# Editing a minibinder against a DUF2262 protein

The target was a DUF2262 domain-containing protein from an Armatimonadota bacterium, and the sequence used may cover just one domain of it.

Target sequence: MRETRITDPVIGELKWEGDRWTGELRLSPRRKTEINISVPDDSEEVPDAARERFAWIMANEKRLRLAVAERMRGDVWSDDPEDTSLSAEQFAERIVAENIDLLAEPKSSEEGAIDFSMWYDDDMLFGGHVLISDFTKDGELLKVEVHG

The starting design was a 77-residue minibinder that had no reliably modelled position on the target.

Starting sequence: MRLIKESGNQKVYEVEIEFEGKKLSVYIVATENPKGELSVKGYFLRDFRYFRNFRLRRSVLRYLYYNGFHFRVYRER

The predicted pose of the binder on its target:
């Protein structure tokens, strides 16, 4: 069986994983970032909405990362003064996007409708876990959770 | 996803994930709170110890998040 791969005109190289499209990006010189694109039921087409969201995220990634930093910098799990005294900008430089989930449809939550999620490597600020950050379609940060 | 063991409020689910070109059976240990929400305690594999494999952990977390399981952790002190 042939594995399905495409070159999307907006997002680039994507691979079909049987239930979603996956790709790799370079948002930081330190590591690659995965992108995972959910599709509506019974579809293998990359949605136009996903292309639009991708382009928007690329143009706004620093702002999104700073929002996460402002929310979380006061709550680090370290007693090291270097970790507890980070400015938002310094915190944002420590975390690195490792995954972007583009949802096929907004997901309801107590905090609002989740349109996409940014997953950040925590640079050991939270015990070596991942920061899952949920955003609205307009880029408003709904919540950040430490997941393990 | 298949429930394979249940004892009180603890449940073990078998899931199949694709990792590095292989299909792996991963066993998710979870507890159910009174509201019916599942809290993941951990996971394991039978054949190998993929213990401390960061890329596998990320694949498991994606599966859990996408299927409504939240593997939330708290500060250790």

Every structure and binding outcome here was computed, and none was measured in an experiment. Each trial edited the binder in the best design so far and was compared with that design.

## Trial 1: Positions 65 and 75

Y to D at position 65, in the binder's helix, together with R to L at position 75, in a loop, was predicted to weaken binding. Neither version docked convincingly, so there were no dependable contacts to explain the difference. The starting design stayed.

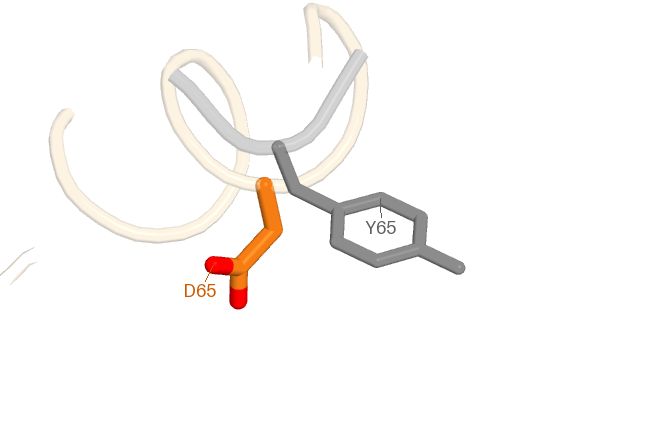
Y to D at position 65, with the old binder laid onto the new pose and no target residue near enough to draw; close-ups show old side chains in gray, new ones in orange and target residues in blue. Each close-up shows one of several predicted models, with close polar atoms joined by dashes; the description keeps to bonds found in a majority of the models.

## Trial 2: Position 61

L to V at position 61 was predicted to improve binding greatly. The binder now took up a defined position, with V61 on its helix resting against G148, the end of the target chain. Valine is shorter than leucine and may have let the helix settle closer, though there was no trustworthy earlier pose for comparison. This became the best design so far.

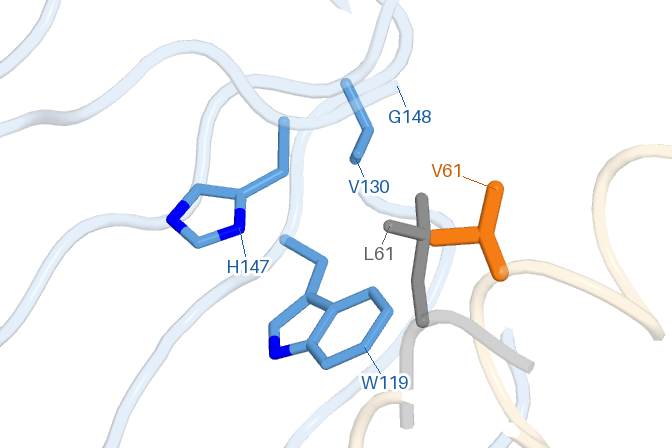
L to V at position 61, with target residues W119, V130, H147 and G148.

## Trial 3: Position 43

Changing Y to F at position 43, on the binder's fourth strand, was predicted to strengthen binding. The tyrosine had touched the target's G148 and hydrogen-bonded to its backbone. Phenylalanine, which lacks the hydroxyl, made no lasting contact with the target. The contacts did not explain the gain, but the edit was carried forward.

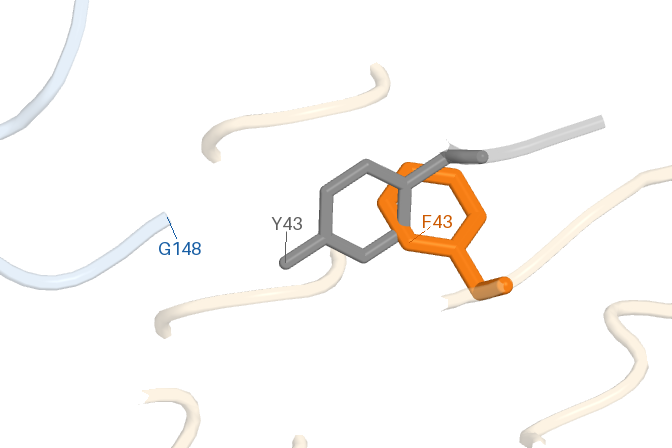
Y to F at position 43, with target residue G148.

## Trial 4: Position 58

R to K at position 58, in the helix, was predicted to impair binding severely. The arginine had formed salt bridges with the target's E98 and D121, hydrogen-bonded to the backbone of G128 and H129, and lain against E98, H129 and V130. Lysine held on only to E98, through packing and a backbone hydrogen bond.

The pose also shifted, and the binder's R62 lost its salt bridge to the target's E98 and came near the like-charged R20. Lysine's single amino group probably could not span as many partners as arginine's broad, flat tip. The edit was dropped.

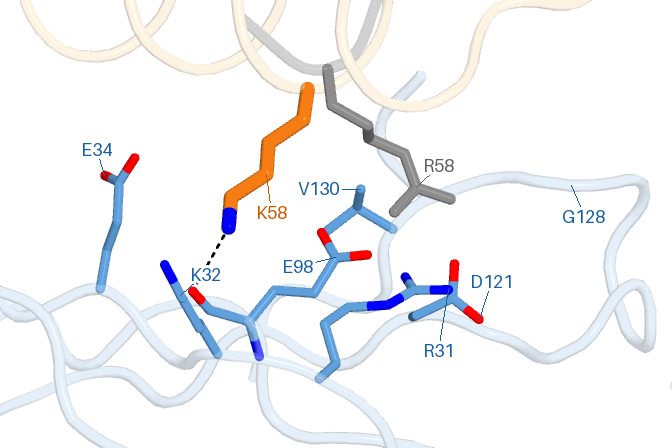
R to K at position 58, with target residues including E98, D121, G128 and V130.

## Trial 5: Positions 57 and 74

R to W at position 57 and Y to D at position 74 were together predicted to weaken binding sharply. On the helix, R57 had hydrogen-bonded to the backbone of the target's G148, while Y74 in the loop only grazed the target's W77. The variant had no dependable pose. A bulky ring in place of that arginine was a plausible cause, but the new negative charge could also have mattered. Neither edit was kept.

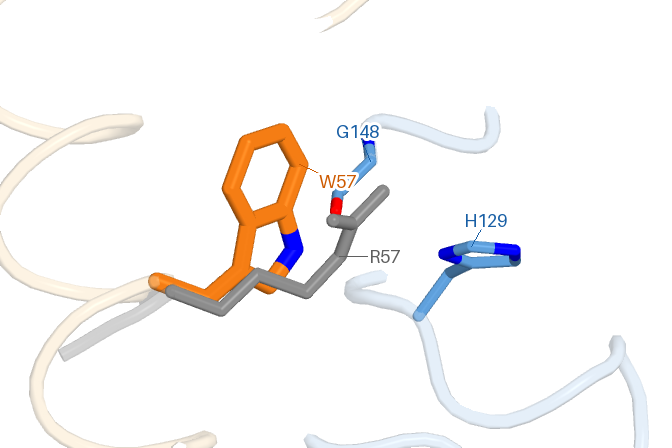
R to W at position 57, laid onto the earlier design's pose, with target residues H129 and G148.

## Trial 6: Positions 72 and 73

The loop edits R to L at position 72 and V to A at position 73 were predicted to improve binding. L72 gave up the arginine's salt bridge with the target's E145, but still lay against that residue and added H147. A73 preserved valine's packing against the target's W77, H129, V146 and H147, along with its backbone-to-backbone hydrogen bond to V146.

Elsewhere, the binder's R62 lost a salt bridge to the target's E98, and R75 lost a hydrogen bond to V76. A closer fit along the target's final strand may have outweighed these losses, although neither edit could be credited alone. Both were carried forward.

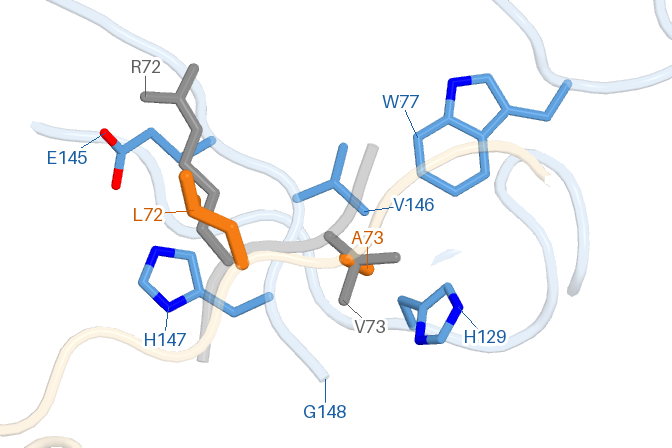
R to L at position 72 and V to A at position 73, with target residues W77, H129 and E145 through G148.

## Trial 7: Position 58

On this updated design, R to K at position 58 was predicted to weaken binding. Lysine retained the salt bridges to the target's E98 and D121, but lost the packing on V130 and the hydrogen bonds to the G128 and H129 backbone. The binder's V61 and A73 picked up a little packing, yet the result suggested that charge pairing alone was not enough here. Arginine stayed.

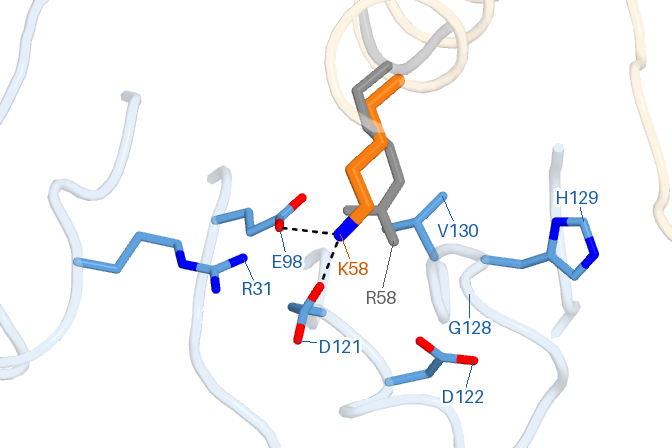
R to K at position 58, with target residues including E98, D121, G128, H129 and V130.

## Trial 8: Positions 65 and 66

Y to K at position 65, paired with Y to S at position 66, was predicted to impair binding greatly. Both helix tyrosines had hydrogen-bonded to the target's D101. Y65 also lay on the target's W119 and I132, while Y66 packed against R20 and N36 and hydrogen-bonded to N99.

Without them, the binder could no longer be placed with confidence. Tyrosine offers a broad ring and a hydroxyl together, which likely suited this partly greasy, partly polar sheet. The pair was discarded.

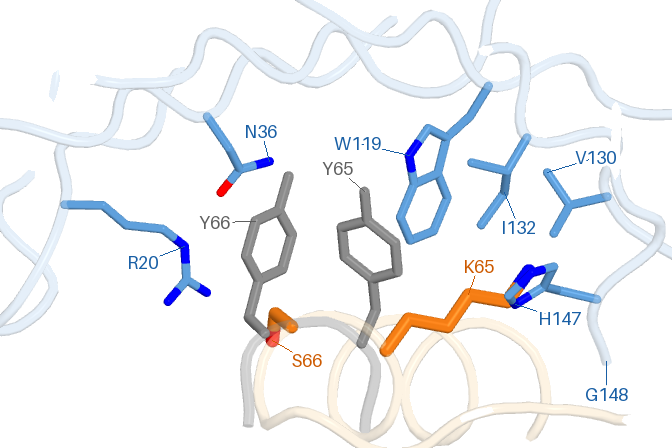
Y to K at position 65 and Y to S at position 66, laid onto the earlier design's pose, with target residues including R20, N36, W119 and I132.

## Trial 9: Positions 58 and 71

Combining R to Q at position 58 with F to R at position 71 was predicted to weaken binding substantially. The edits removed the arginine that paired with the target's E98 and D121, and a loop phenylalanine that rested on the target's G148 and bonded to it backbone to backbone. No reliable pose remained, and either change could have been responsible. Both were dropped.

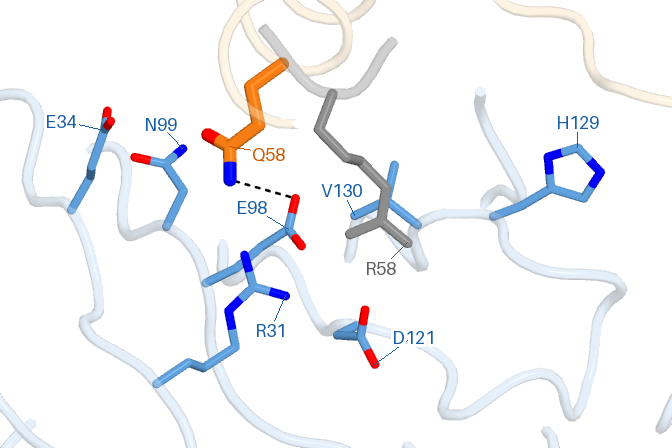
R to Q at position 58, with target residues including E98, D121, H129 and V130.

## Trial 10: Positions 58 and 62

R to K at position 58 with R to F at position 62 was predicted to impair binding heavily. K58 kept the salt bridges to the target's E98 and D121, but again missed the G128 and H129 backbone. Further along the helix, F62 packed on the target's E34, N99 and W119, at the cost of arginine's salt bridge with E34 and hydrogen bond to N36.

The binder's V61 also slipped off the target's G148. The added ring apparently did not make up for the lost polar contacts, and the design was set aside.

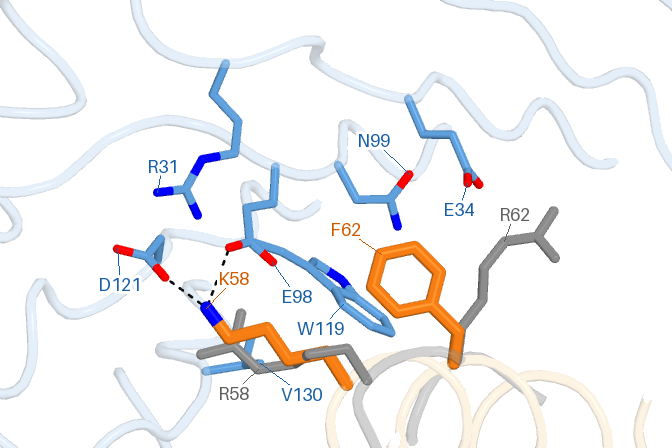
R to K at position 58 and R to F at position 62, with target residues including E34, E98, N99, W119 and D121.

## Trial 11: Positions 54 and 69

F to R at position 54 and F to V at position 69 were jointly predicted to strengthen binding. On the helix, F54 had only brushed the target's G128, whereas R54 hydrogen-bonded to its backbone. Position 69, in the loop, had no persistent target contact before or after.

The binder's H70 also gained packing on the target's H147, and A73 on G148. A hydrogen-bond donor plausibly suited the target's glycine loop, but the two edits were not tested separately. This became the best design so far.

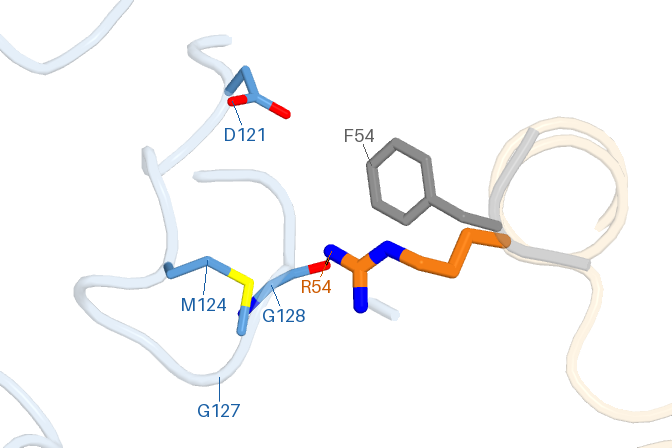
F to R at position 54, with target residues D121, M124, G127 and G128.

## Trial 12: Position 43

F to Y at position 43 was predicted to impair binding. Restoring the tyrosine brought back its packing and backbone hydrogen bond with the target's G148, where phenylalanine had no regular contact. This agreed with trial 3, and again the contacts gave no explanation. An extra hydrogen bond was no guarantee of a better prediction, and F43 stayed.

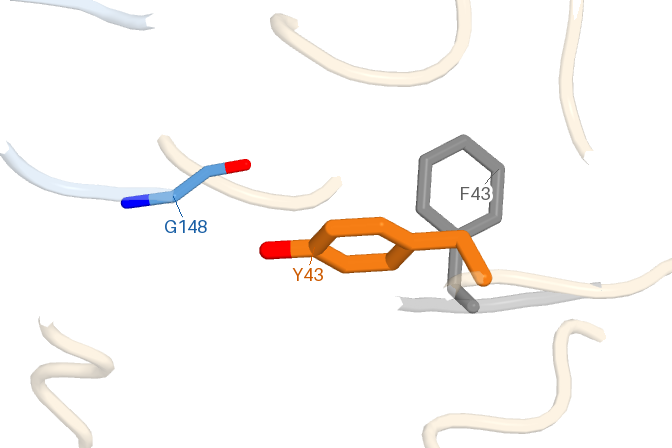
F to Y at position 43, with the old binder laid onto the new pose and target residue G148.

## Trial 13: Positions 57 and 71

R to Q at position 57 plus F to Q at position 71 was predicted to weaken binding markedly. Both glutamines still touched the target's G148, but the hydrogen bonds to its backbone, from the binder's R57 and from the main chain at position 71, were gone. Touching the end of the target chain was apparently not sufficient, though the cost could not be divided between the edits. Neither was kept.

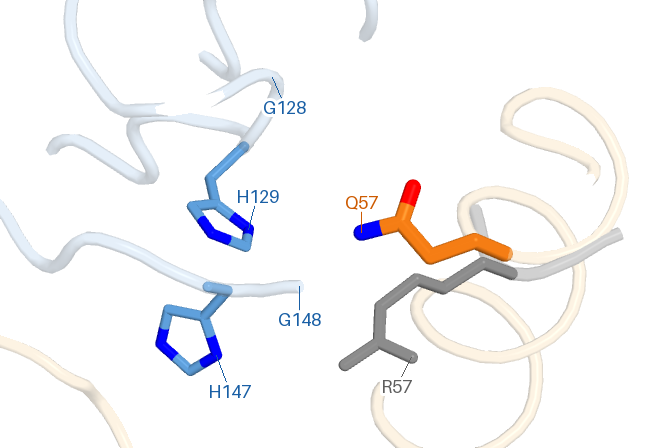
R to Q at position 57, with target residues G128, H129, H147 and G148.

## Trial 14: Position 71

On its own, F to A at position 71 was predicted to impair binding greatly. Alanine kept the backbone-to-backbone hydrogen bond with the target's G148 but lost the packing there. The binder's R57 also let go of G148, and its Y65 stopped hydrogen-bonding to the target's D101. The ring may therefore have braced its neighbours as well as covering the glycine. Phenylalanine was retained.

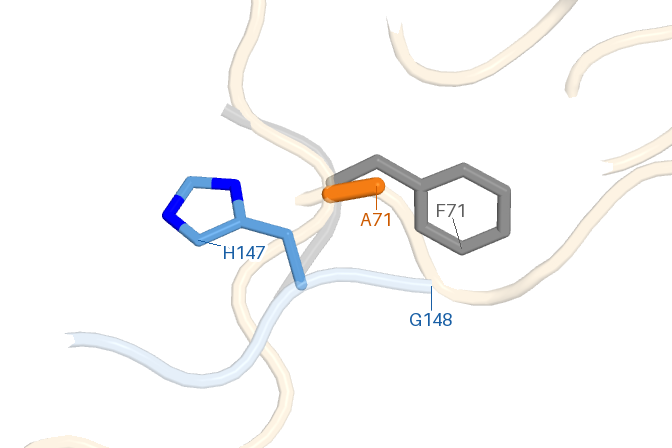
F to A at position 71, with target residues H147 and G148.

## Trial 15: Position 73

A to F at position 73 was predicted to weaken binding severely. The backbone hydrogen bond to the target's V146 survived, as did contact with H129 and G148, but packing on W77, V146 and H147 disappeared. Alanine and valine had both reached those residues, so the ring was probably too large to fit among them. Alanine stayed.

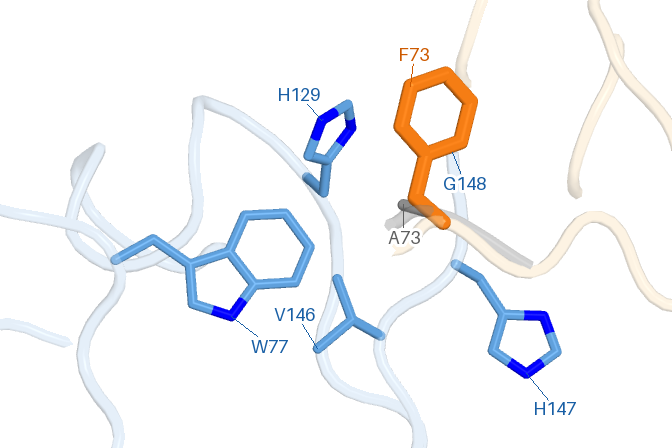
A to F at position 73, with target residues W77, H129, V146, H147 and G148.

## Trial 16: Position 66

Swapping Y to D at position 66 was predicted to impair binding sharply. Aspartate formed a salt bridge with the target's R20, but gave up tyrosine's packing and its hydrogen bonds to N99 and D101. Other contacts rearranged too, with the binder's R54 gaining a salt bridge to the target's E98 and R58 losing its bond to the H129 backbone.

A short acid probably covered too little of this surface and made a poor neighbour for the target's D101. The edit was dropped.

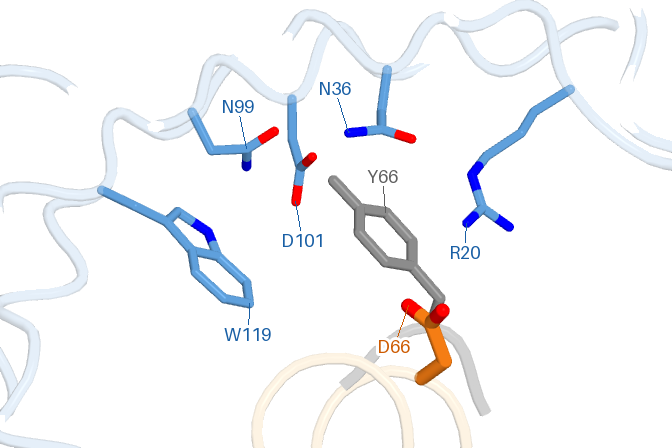
Y to D at position 66, with target residues R20, N36, N99, D101 and W119.

## Trial 17: Position 58

R to H at position 58 was predicted to leave binding about the same. Histidine made no salt bridges, but it hydrogen-bonded to the target's E98 and the G128 backbone, and packed against E98, D121, H129 and V130. It also avoided arginine's like-charge encounter with the target's R31.

Nearby, the binder's R57 moved its hydrogen bonding from the target's G148 to G127 and G128, while V61 and Y65 lost some contact. Given the lysine results, a flat side chain that reached the G128 backbone seemed to matter more than positive charge. With no clear gain, arginine stayed.

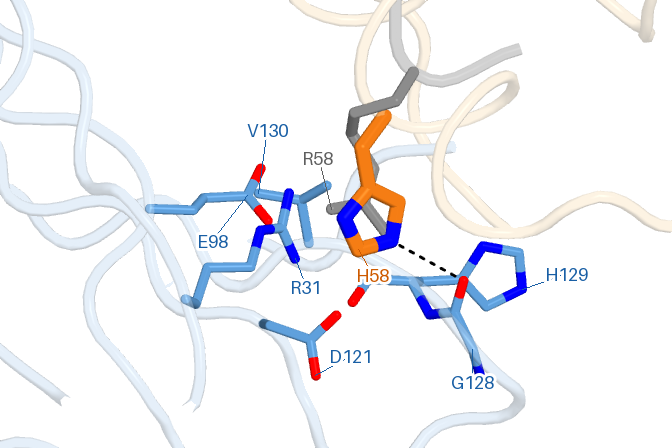
R to H at position 58, with target residues R31, E98, D121, G128, H129 and V130.

## Trial 18: Positions 62 and 66

R to N at position 62 alongside Y to E at position 66 was predicted to weaken binding greatly. R62 had paired with the target's E34 and lain on W119, while Y66 hydrogen-bonded to N99 and D101. The variant found no convincing pose. Removing a positive charge and adding a negative one likely suited this acid-rich face poorly, though the separate effects were unknown. Both edits were discarded.

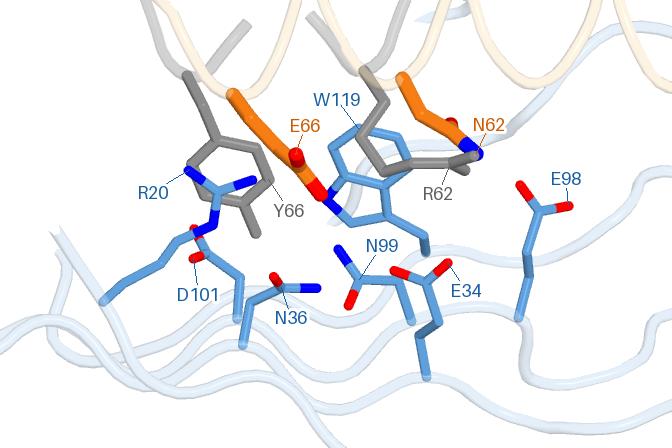
R to N at position 62 and Y to E at position 66, laid onto the earlier design's pose, with target residues including R20, E34, N99, D101 and W119.

## The best design overall

The best design came from trial 11. It carried Y to F at position 43, F to R at 54, L to V at 61, F to V at 69, R to L at 72 and V to A at 73. It had a confidently modelled interface and was predicted to bind far better than the starting design.

Final sequence: MRLIKESGNQKVYEVEIEFEGKKLSVYIVATENPKGELSVKGFFLRDFRYFRNRRLRRSVVRYLYYNGVHFLAYRER

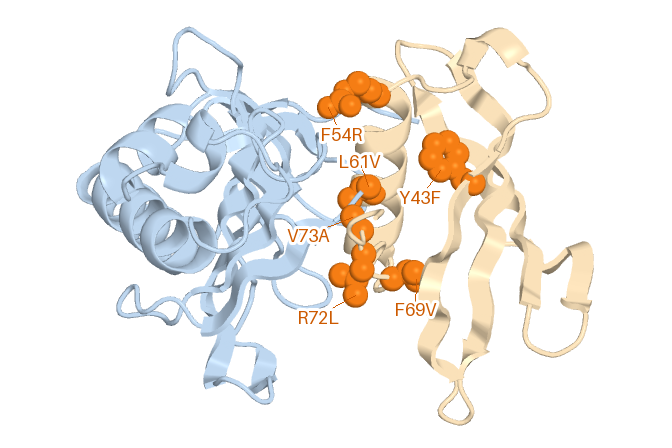
The whole final complex, with the target in pale blue, the binder in pale orange and side chains that differ from the start as orange spheres.

## What this target wants from a binder

The predictions favored a helix laid across the target's sheet, offering hydrogen-bond donors to its acids and loop backbone. Binder position 58 did best with arginine or histidine, reaching the target's E98, D121 and G128. Arginines at 54, 57 and 62 met the target's G128, G148 and E34, though none was edited alone. Valine was preferred to leucine at 61, and tyrosines at 65 and 66 combined ring packing with hydrogen bonds to the target's D101.

In the following loop, the predictions favored backbone pairing with the target's V146 and G148, supported by phenylalanine at 71 and a small residue at 73. Leucine at 72 accompanied that alanine in the best design, while the binder's H70 and R75 added polar contacts to the target's E145 and D79.

The predictions argued against lysine at 58, an acid at 66, loss of the ring at 71, a bulky ring at 73 and tyrosine at 43. A new salt bridge or hydrogen bond did not reliably help, particularly when it displaced packing or bonds to the target's backbone.